The target was the centrosomal protein of 162 kDa from Batrachochytrium dendrobatidis.

Target sequence: MLEAELAMLRQTASNTVTGNSDKAVAYQAQIKALEEEVDHFKTLSSTLQSENQRLVSSLSAAKKKWPPAMHHFEALSSRIRELEESARRRETEIAKLLVQHRGDLESKIQMEHRRYQDMVHHKDSEIQGFRKELDKVLQGIKLLRKQNALNQ

Starting minibinder: NKEDDKEAAKFLKKILKSLKRNLKIMEEILKVTGGRNAKALKEDIRKLKELIKEVEEIIEELEKKVS

Modelled complex:
Amino acid sequence: MLEAELAMLRQTASNTVTGNSDKAVAYQAQIKALEEEVDHFKTLSSTLQSENQRLVSSLSAAKKKWPPAMHHFEALSSRIRELEESARRRETEIAKLLVQHRGDLESKIQMEHRRYQDMVHHKDSEIQGFRKELDKVLQGIKLLRKQNALNQ
Amino acid sequence: NKEDDKEAAKFLKKILKSLKRNLKIMEEILKVTGGRNAKALKEDIRKLKELIKEVEEIIEELEKKVS
Repeated sequence: MLEAELAMLRQTASNTVTGNSDKAVAYQAQIKALEEEVDHFKTLSSTLQSENQRLVSSLSAAKKKWPPAMHHFEALSSRIRELEESARRRETEIAKLLVQHRGDLESKIQMEHRRYQDMVHHKDSEIQGFRKELDKVLQGIKLLRKQNALNQ
Repeated sequence: NKEDDKEAAKFLKKILKSLKRNLKIMEEILKVTGGRNAKALKEDIRKLKELIKEVEEIIEELEKKVS
């Protein structure tokens, strides 16, 4: 009787742990996808930054080499610098948003961890309760056996 | 100086190639970031496309001077 109830409680706890594990696995997969996205973004942003710096340097040299076309090169340099500055602001803002998104996912994983720990503690309490009842039954059987031996 | 204008046009054609490559990189960033800060990025893409067109016009102007 009590052993069957203990088996049912262990099965229920296992099913609950599996469900919580699925949510944590899904959040972990989202973090992995986000990390790949961050790496790809950083690579593309670094490449763009390097190209813009190279272009500005080339235009600066060209201004000295071709003075009659200097106004064209100065205008181009100014426009490219504007785009570079906008890209730097964008990189900072996107990096901030990605860090925040990762933090939100980590918080969700911590919440699932706490829910799991609470469920384990609750199930442990139920198991200890059944053990206590089993001990009472066993003590009662021992008392009855002693009473039978004394009545002989 | 026609020789200087010819060489400046050749240099600008190299700049144009680099700007077109940068445009491709910016379009890829738009895909990778999944719409995060998309408004600012799309505006920069528009500005780069406008700049590319202006460089093409400058090249054309310089090539007319040498012909």

Every structure and outcome described here was computed, and none was measured.

The first trial applied R21->N + L51->F to the starting design, the initial baseline. Binder R21 had formed a salt bridge with target E51, and binder L51 had rested against target L76 and R79. Predicted affinity fell. N21 only grazed target E51, while F51 kept the leucine's partners and added target I80. The lost charge pair or the bulkier ring could have been responsible, and neither mutation was kept.

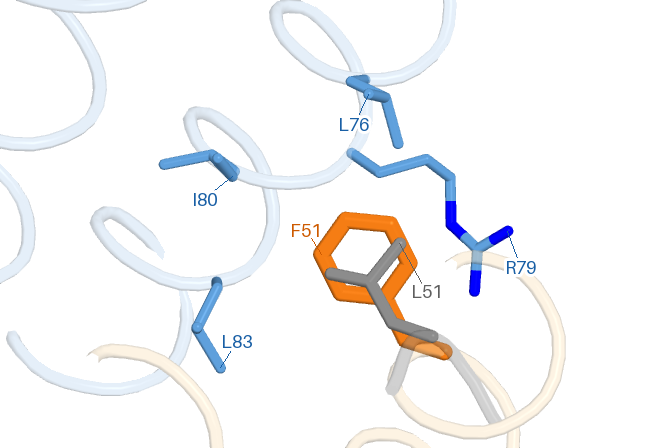
Binder L51->F beside target L76, R79, I80 and L83, with the old side chain gray, the new one orange and target residues blue. Throughout, dashed lines are the polar contacts of just the one model drawn; the discussion ignores those that don't recur across predictions.

In the second trial, L51->R + E54->G replaced the same leucine and a binder glutamate that paired with target R79. The variant was far inferior by the score and could not be placed reliably on the target. A positive charge introduced beside target R79, just as its acidic partner was removed, may have caused repulsion, and glycine may have loosened the binder's second helix.

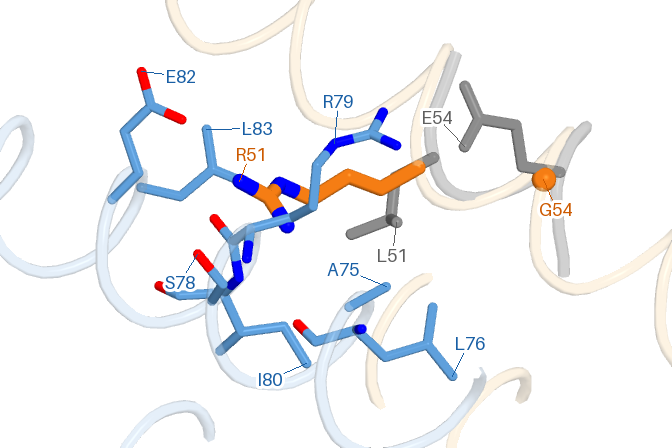
Binder L51->R + E54->G, laid onto the baseline pose near target L76, R79, I80 and L83.

Next came K10->E + L41->V. Binder K10 had no lasting contact with the target, whereas L41 lay against target R90. The pair was predicted to be harmless but offered no gain, so the baseline stood. E10 also stayed free of the target, and V41 still reached R90, suggesting that a smaller aliphatic side chain sufficed there.

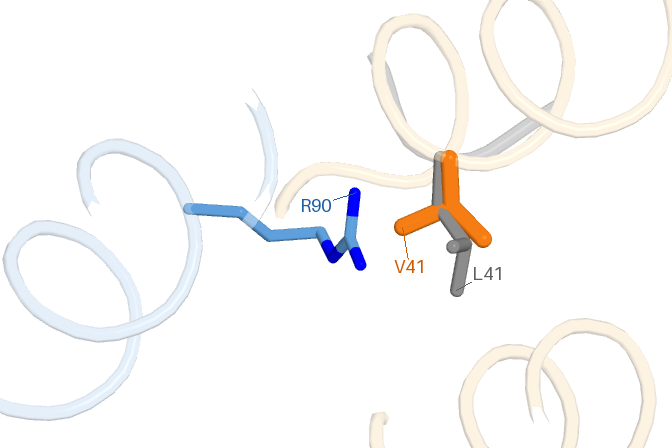
Binder L41->V next to target R90.

The fourth trial, D4->N + K47->M, changed a binder aspartate lying on target W66 and a lysine that only brushed target R79 and L83. Predicted affinity hardly moved, and the mutations were set aside. N4 stayed on W66 with a backbone hydrogen bond, and M47 settled against L83. Binder D44 lost its own contact with L83, so gains and losses may have cancelled.

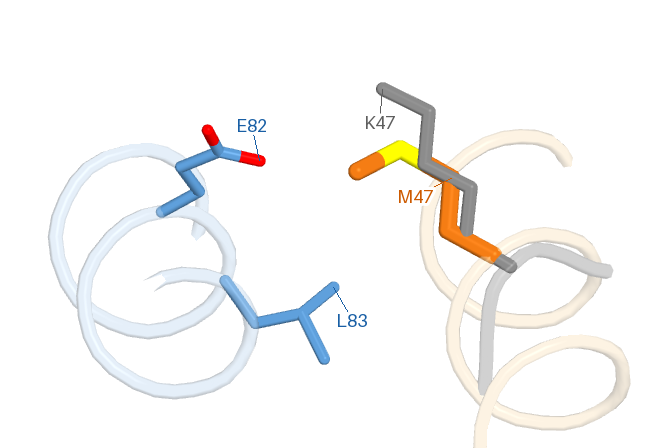
Binder K47->M with target E82 and L83.

Both mutations in E7->K + N22->S lay in the binder's first helix, where E7 touched target W66, and N22 met target L48 and hydrogen-bonded to target N52. The combination was predicted to be harmful. K7 remained on W66, but S22 made only glancing contacts. Serine was probably too short to span the gap that asparagine had filled.

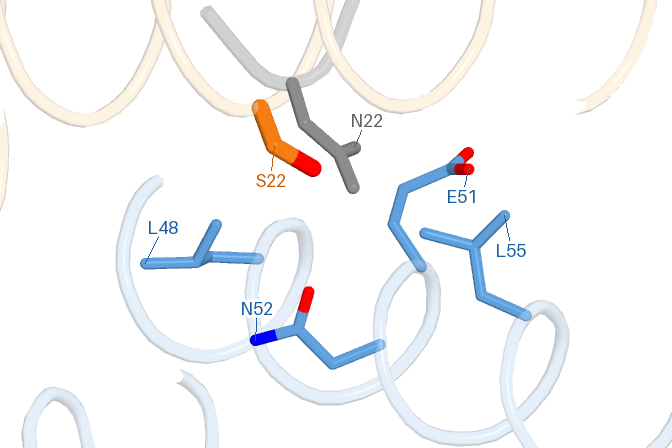
Binder N22->S facing target L48, E51, N52 and L55.

The sixth trial, N22->M + E54->M, put methionine in place of the binder's polar partners for target N52 and R79. The variant was about level by the score and was not adopted. M22 lay along target L48 and E51, M54 met target A75 and L76, and binder E50 took over the salt bridge to R79. New packing and the substitute bridge plausibly made up for the lost polar bonds.

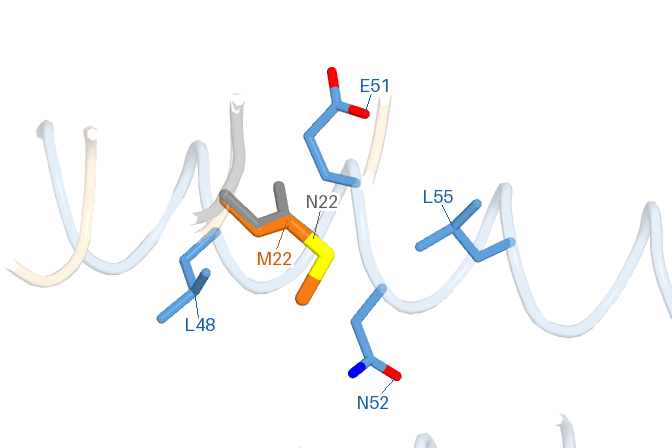
Binder N22->M among target L48, E51, N52 and L55.

With E27->K + I29->Q, the seventh trial altered a binder glutamate that had no steady partner and an isoleucine nestled against target F41 and L44. Predicted affinity rose, and the variant became the baseline. Q29 preserved both contacts and added a hydrogen bond to target S45, although binder R36 lost its salt bridge to target E37. Glutamine's ability both to pack and to hydrogen-bond offered one explanation. K27 still had no partner, but an effect of its reversed charge could not be excluded.

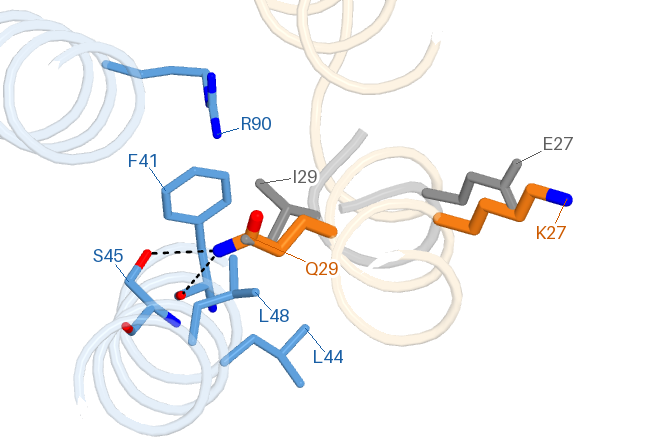
Binder E27->K + I29->Q, shown with target F41, L44, S45 and L48.

On this new baseline, L12->P + M26->I changed the binder residues touching target F73 and L48, respectively. Predicted affinity fell steeply, and no dependable model of the complex emerged. Proline lacks the backbone hydrogen needed within a helix and probably disrupted the first one, though the branched isoleucine may also have fitted poorly.

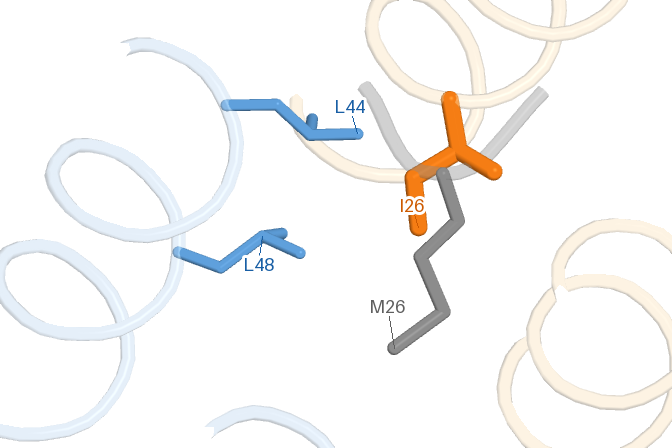
Binder M26->I near target L44 and L48.

The ninth trial tested E50->D + L51->Y. Binder E50 had only skimmed target R79, while L51 sat against both L76 and R79 of the target. The result was inferior by the score. D50 had no steady contact, and Y51 touched target R79 and L83 but no longer L76. Binder S18 also lost its hydrogen bond to target R54. As in the first trial, an aromatic ring seemed a poorer fit than leucine.

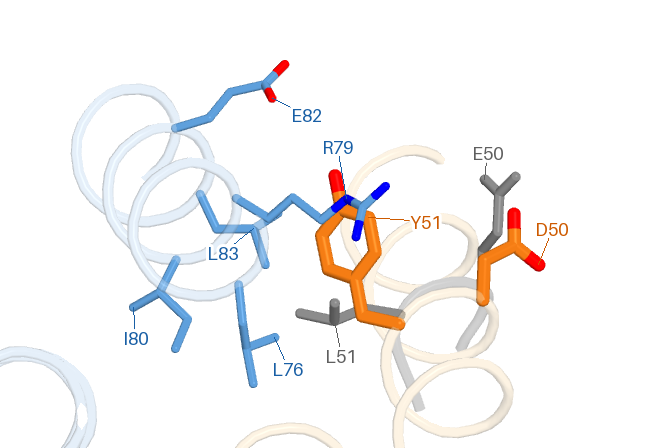
Binder E50->D + L51->Y beside target L76, R79, E82 and L83.

The mutations I15->Y + D44->R involved both binder helices. I15 had leaned on target L55, and D44 had touched target L83, hydrogen-bonded to S86 and paired with R90. Together they were predicted to be very harmful, leaving the binder's position uncertain. An arginine facing target R90 would turn attraction into repulsion, a likely cause, although the tyrosine's share was unknown.

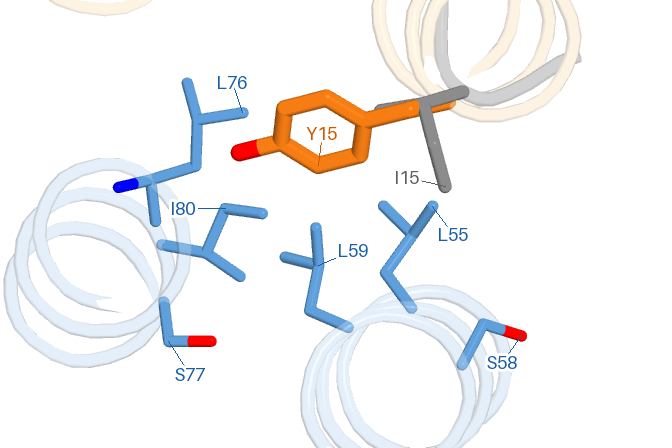
Binder I15->Y, overlaid on the baseline pose, with target L55, L59, L76 and I80.

In the eleventh trial, R21->E + E54->R reversed two binder charges. R21 had bridged to target E51 while lying close to target R54, and E54 had bridged to target R79. This variant was far inferior by the score, with no trustworthy bound arrangement. Each new side chain would have faced a former partner of like charge, which probably outweighed any attraction between binder E21 and target R54.

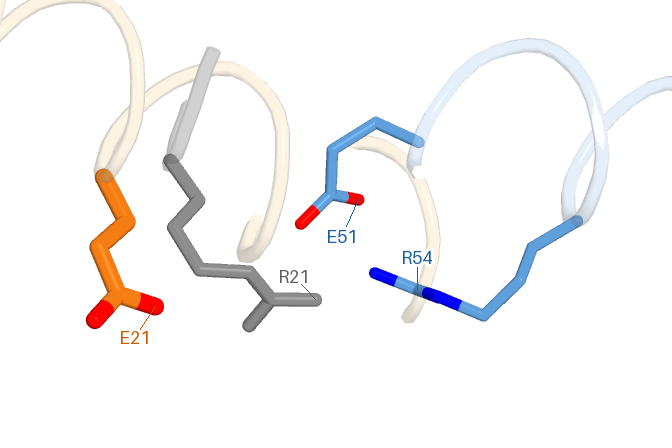
Binder R21->E with target E51 and R54.

Then followed F11->L + E50->D. The ring of binder F11 had been surrounded by target S58, L59, A62, W66 and F73, whereas binder E50 scarcely reached target R79. Predicted affinity fell sharply, and the complex could not be modelled with confidence. Because E50 was so peripheral, the likelier explanation was that leucine could not fill the broad, partly aromatic site occupied by phenylalanine.

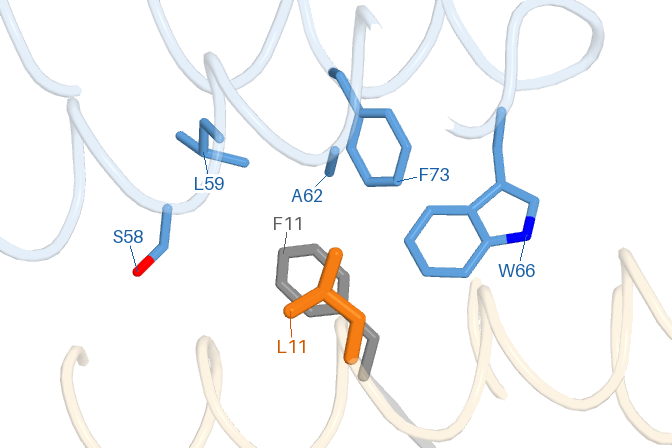
Binder F11->L amid target S58, L59, A62, W66 and F73.

The thirteenth trial combined E7->W + L51->Y, at binder positions that touched target W66 and the target's L76 and R79, respectively. It was predicted to be harmful. W7 reached target A62 as well as W66, but binder F11 lost its contact with W66 and binder D4 its backbone hydrogen bond there. Y51 again exchanged target L76 for L83. The tryptophan may have competed with its neighbours while the tyrosine repeated its awkward fit.

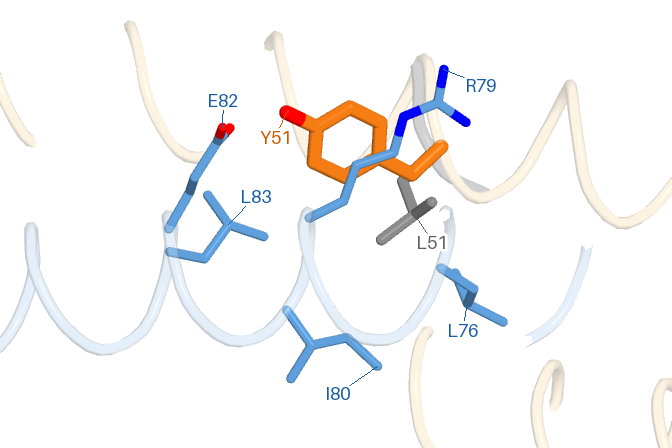
Binder L51->Y alongside target L76, R79, I80 and L83.

In N22->V + D44->M, hydrophobic side chains replaced the binder asparagine bonded to target N52 and the aspartate bonded to target S86 and R90. There was a large fall in predicted affinity, and no convincing placement of the binder. Neither replacement could make those polar bonds. Since methionine had been tolerated at position 22, the trouble probably lay in valine's short, branched shape, the loss of D44, or both.

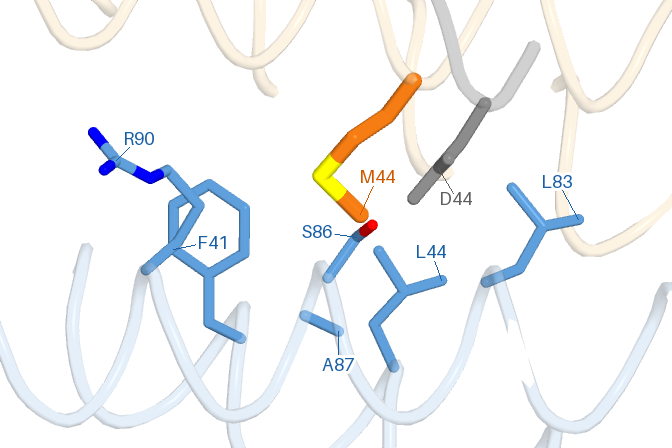
Binder D44->M near target L83, S86, A87 and R90.

The fifteenth trial introduced L12->F + E28->K. Binder L12 had rested on target F73, and E28 had lightly touched target L44. By the score, the variant was greatly inferior. Yet F12 kept F73 and added target L76, while K28 lay against L44. These contacts did not explain the result, and showed that extra packing need not improve a prediction.

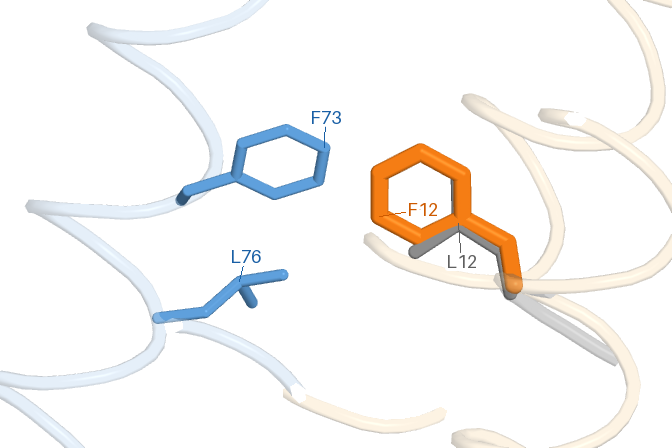
Binder L12->F with target F73 and L76.

Both mutations of N37->F + E54->D lay in the binder's second helix. N37 had hovered at the edge of contact with target R90, E93, I94 and L97, and E54 had paired with target R79. The variant was superior by the score and became the baseline. F37 pressed against all the asparagine's neighbours and target F41 too, while D54 preserved the salt bridge. Binder Q29 lost its hydrogen bond to target S45. The ring probably filled an underused, largely nonpolar patch, though its effect was not separated from that of D54.

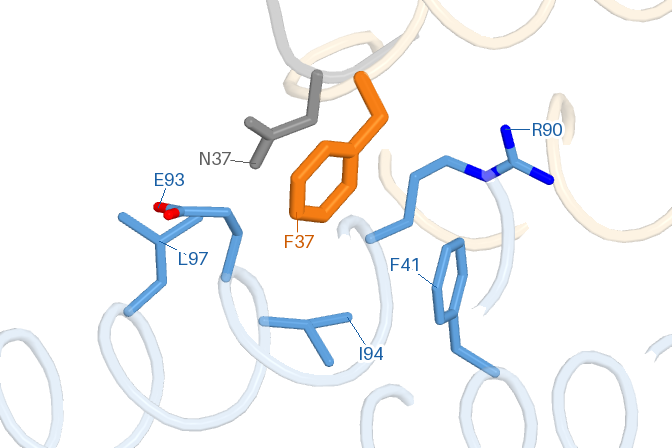
Binder N37->F among target F41, R90, E93, I94 and L97.

The seventeenth trial, R21->K + N22->S, changed adjacent binder residues, one bridging to target E51 and the other engaging target L48 and N52. Predicted affinity fell a long way. K21 maintained the salt bridge, but S22 again hardly reached the target. Binder Q29 also traded a hydrogen bond to the backbone of target F41 for one to S45. Serine, shared with the fifth trial, was the stronger suspect.

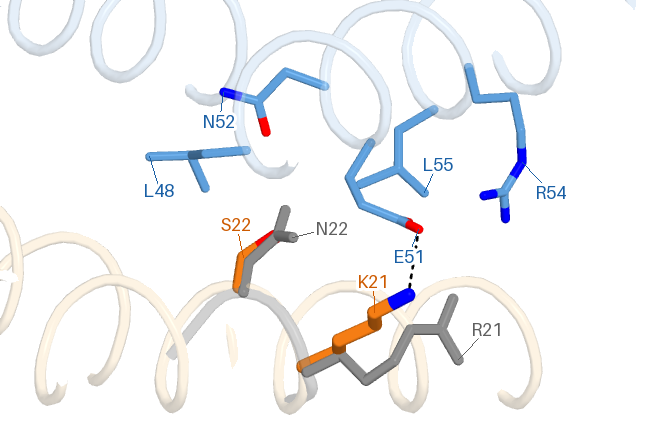
Binder R21->K + N22->S opposite target L48, E51, N52 and R54.

With L41->Y + V55->P, the binder's contacts to target R90 and L76, respectively, were varied. The pair was predicted to be harmful. Y41 left R90 for target F41 and L44, while P55 still touched L76. Elsewhere, binder N22 lost its hydrogen bond to target N52, and binder L19 its contact with target I80. The larger ring or a proline-induced bend may have shifted the helices.

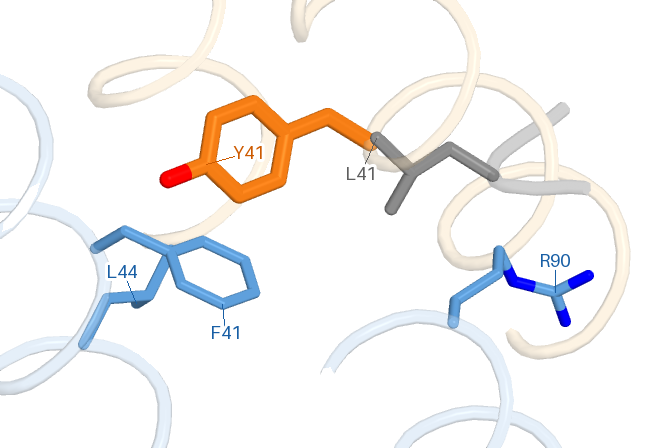
Binder L41->Y with target F41, L44 and R90.

The nineteenth trial made I15->F + R21->K, where binder I15 had touched target L55 and R21 had paired with target E51. Predicted affinity was essentially unchanged, and the baseline was retained. K21 held the salt bridge, and F15 extended from L55 to target L59, L76 and I80. Binder L19 lost I80, so the ring may have partly redistributed existing packing.

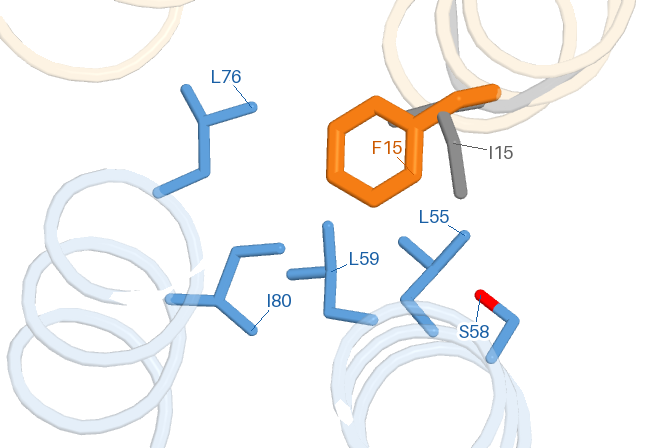
Binder I15->F beside target L55, L59, L76 and I80.

The best design overall came from the sixteenth trial and carried E27->K + I29->Q + N37->F + E54->D. It was far superior to the starting design by the score, and its interface was predicted with confidence.

Final sequence: NKEDDKEAAKFLKKILKSLKRNLKIMKEQLKVTGGRFAKALKEDIRKLKELIKDVEEIIEELEKKVS

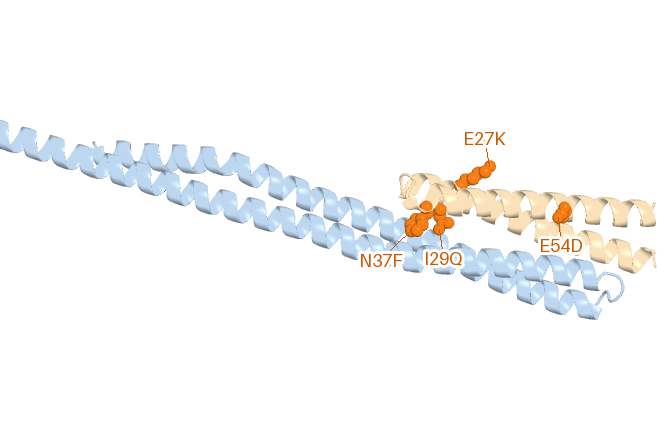
The whole final complex, with the target pale blue, the binder pale orange and side chains that differ from the start as orange spheres.

Against this target, the predictions favored two intact helices with an aromatic anchor toward each end of the interface: binder F11 among target L59, W66 and F73, and binder F37 against target F41, I94 and L97. They favored keeping leucine at binder positions 12 and 51, with glutamine at 29 against target F41 and L44. Binder position 22 appeared to need enough reach to meet target L48, which asparagine and methionine both supplied. The preferred charges complemented the target's: aspartate at binder 44 for target S86 and R90, arginine or lysine at 21 for target E51, and an acidic residue within reach of target R79. Phenylalanine at binder 15 and valine at 41 were tolerated without evident gain.

The predictions disfavored proline in either helix, like charges facing target E51, R79 or R90, serine or valine at binder 22, leucine in place of the ring at 11, and aromatic rings at 12, 41 or 51. Because every trial paired two mutations, these preferences for individual positions remained inferences.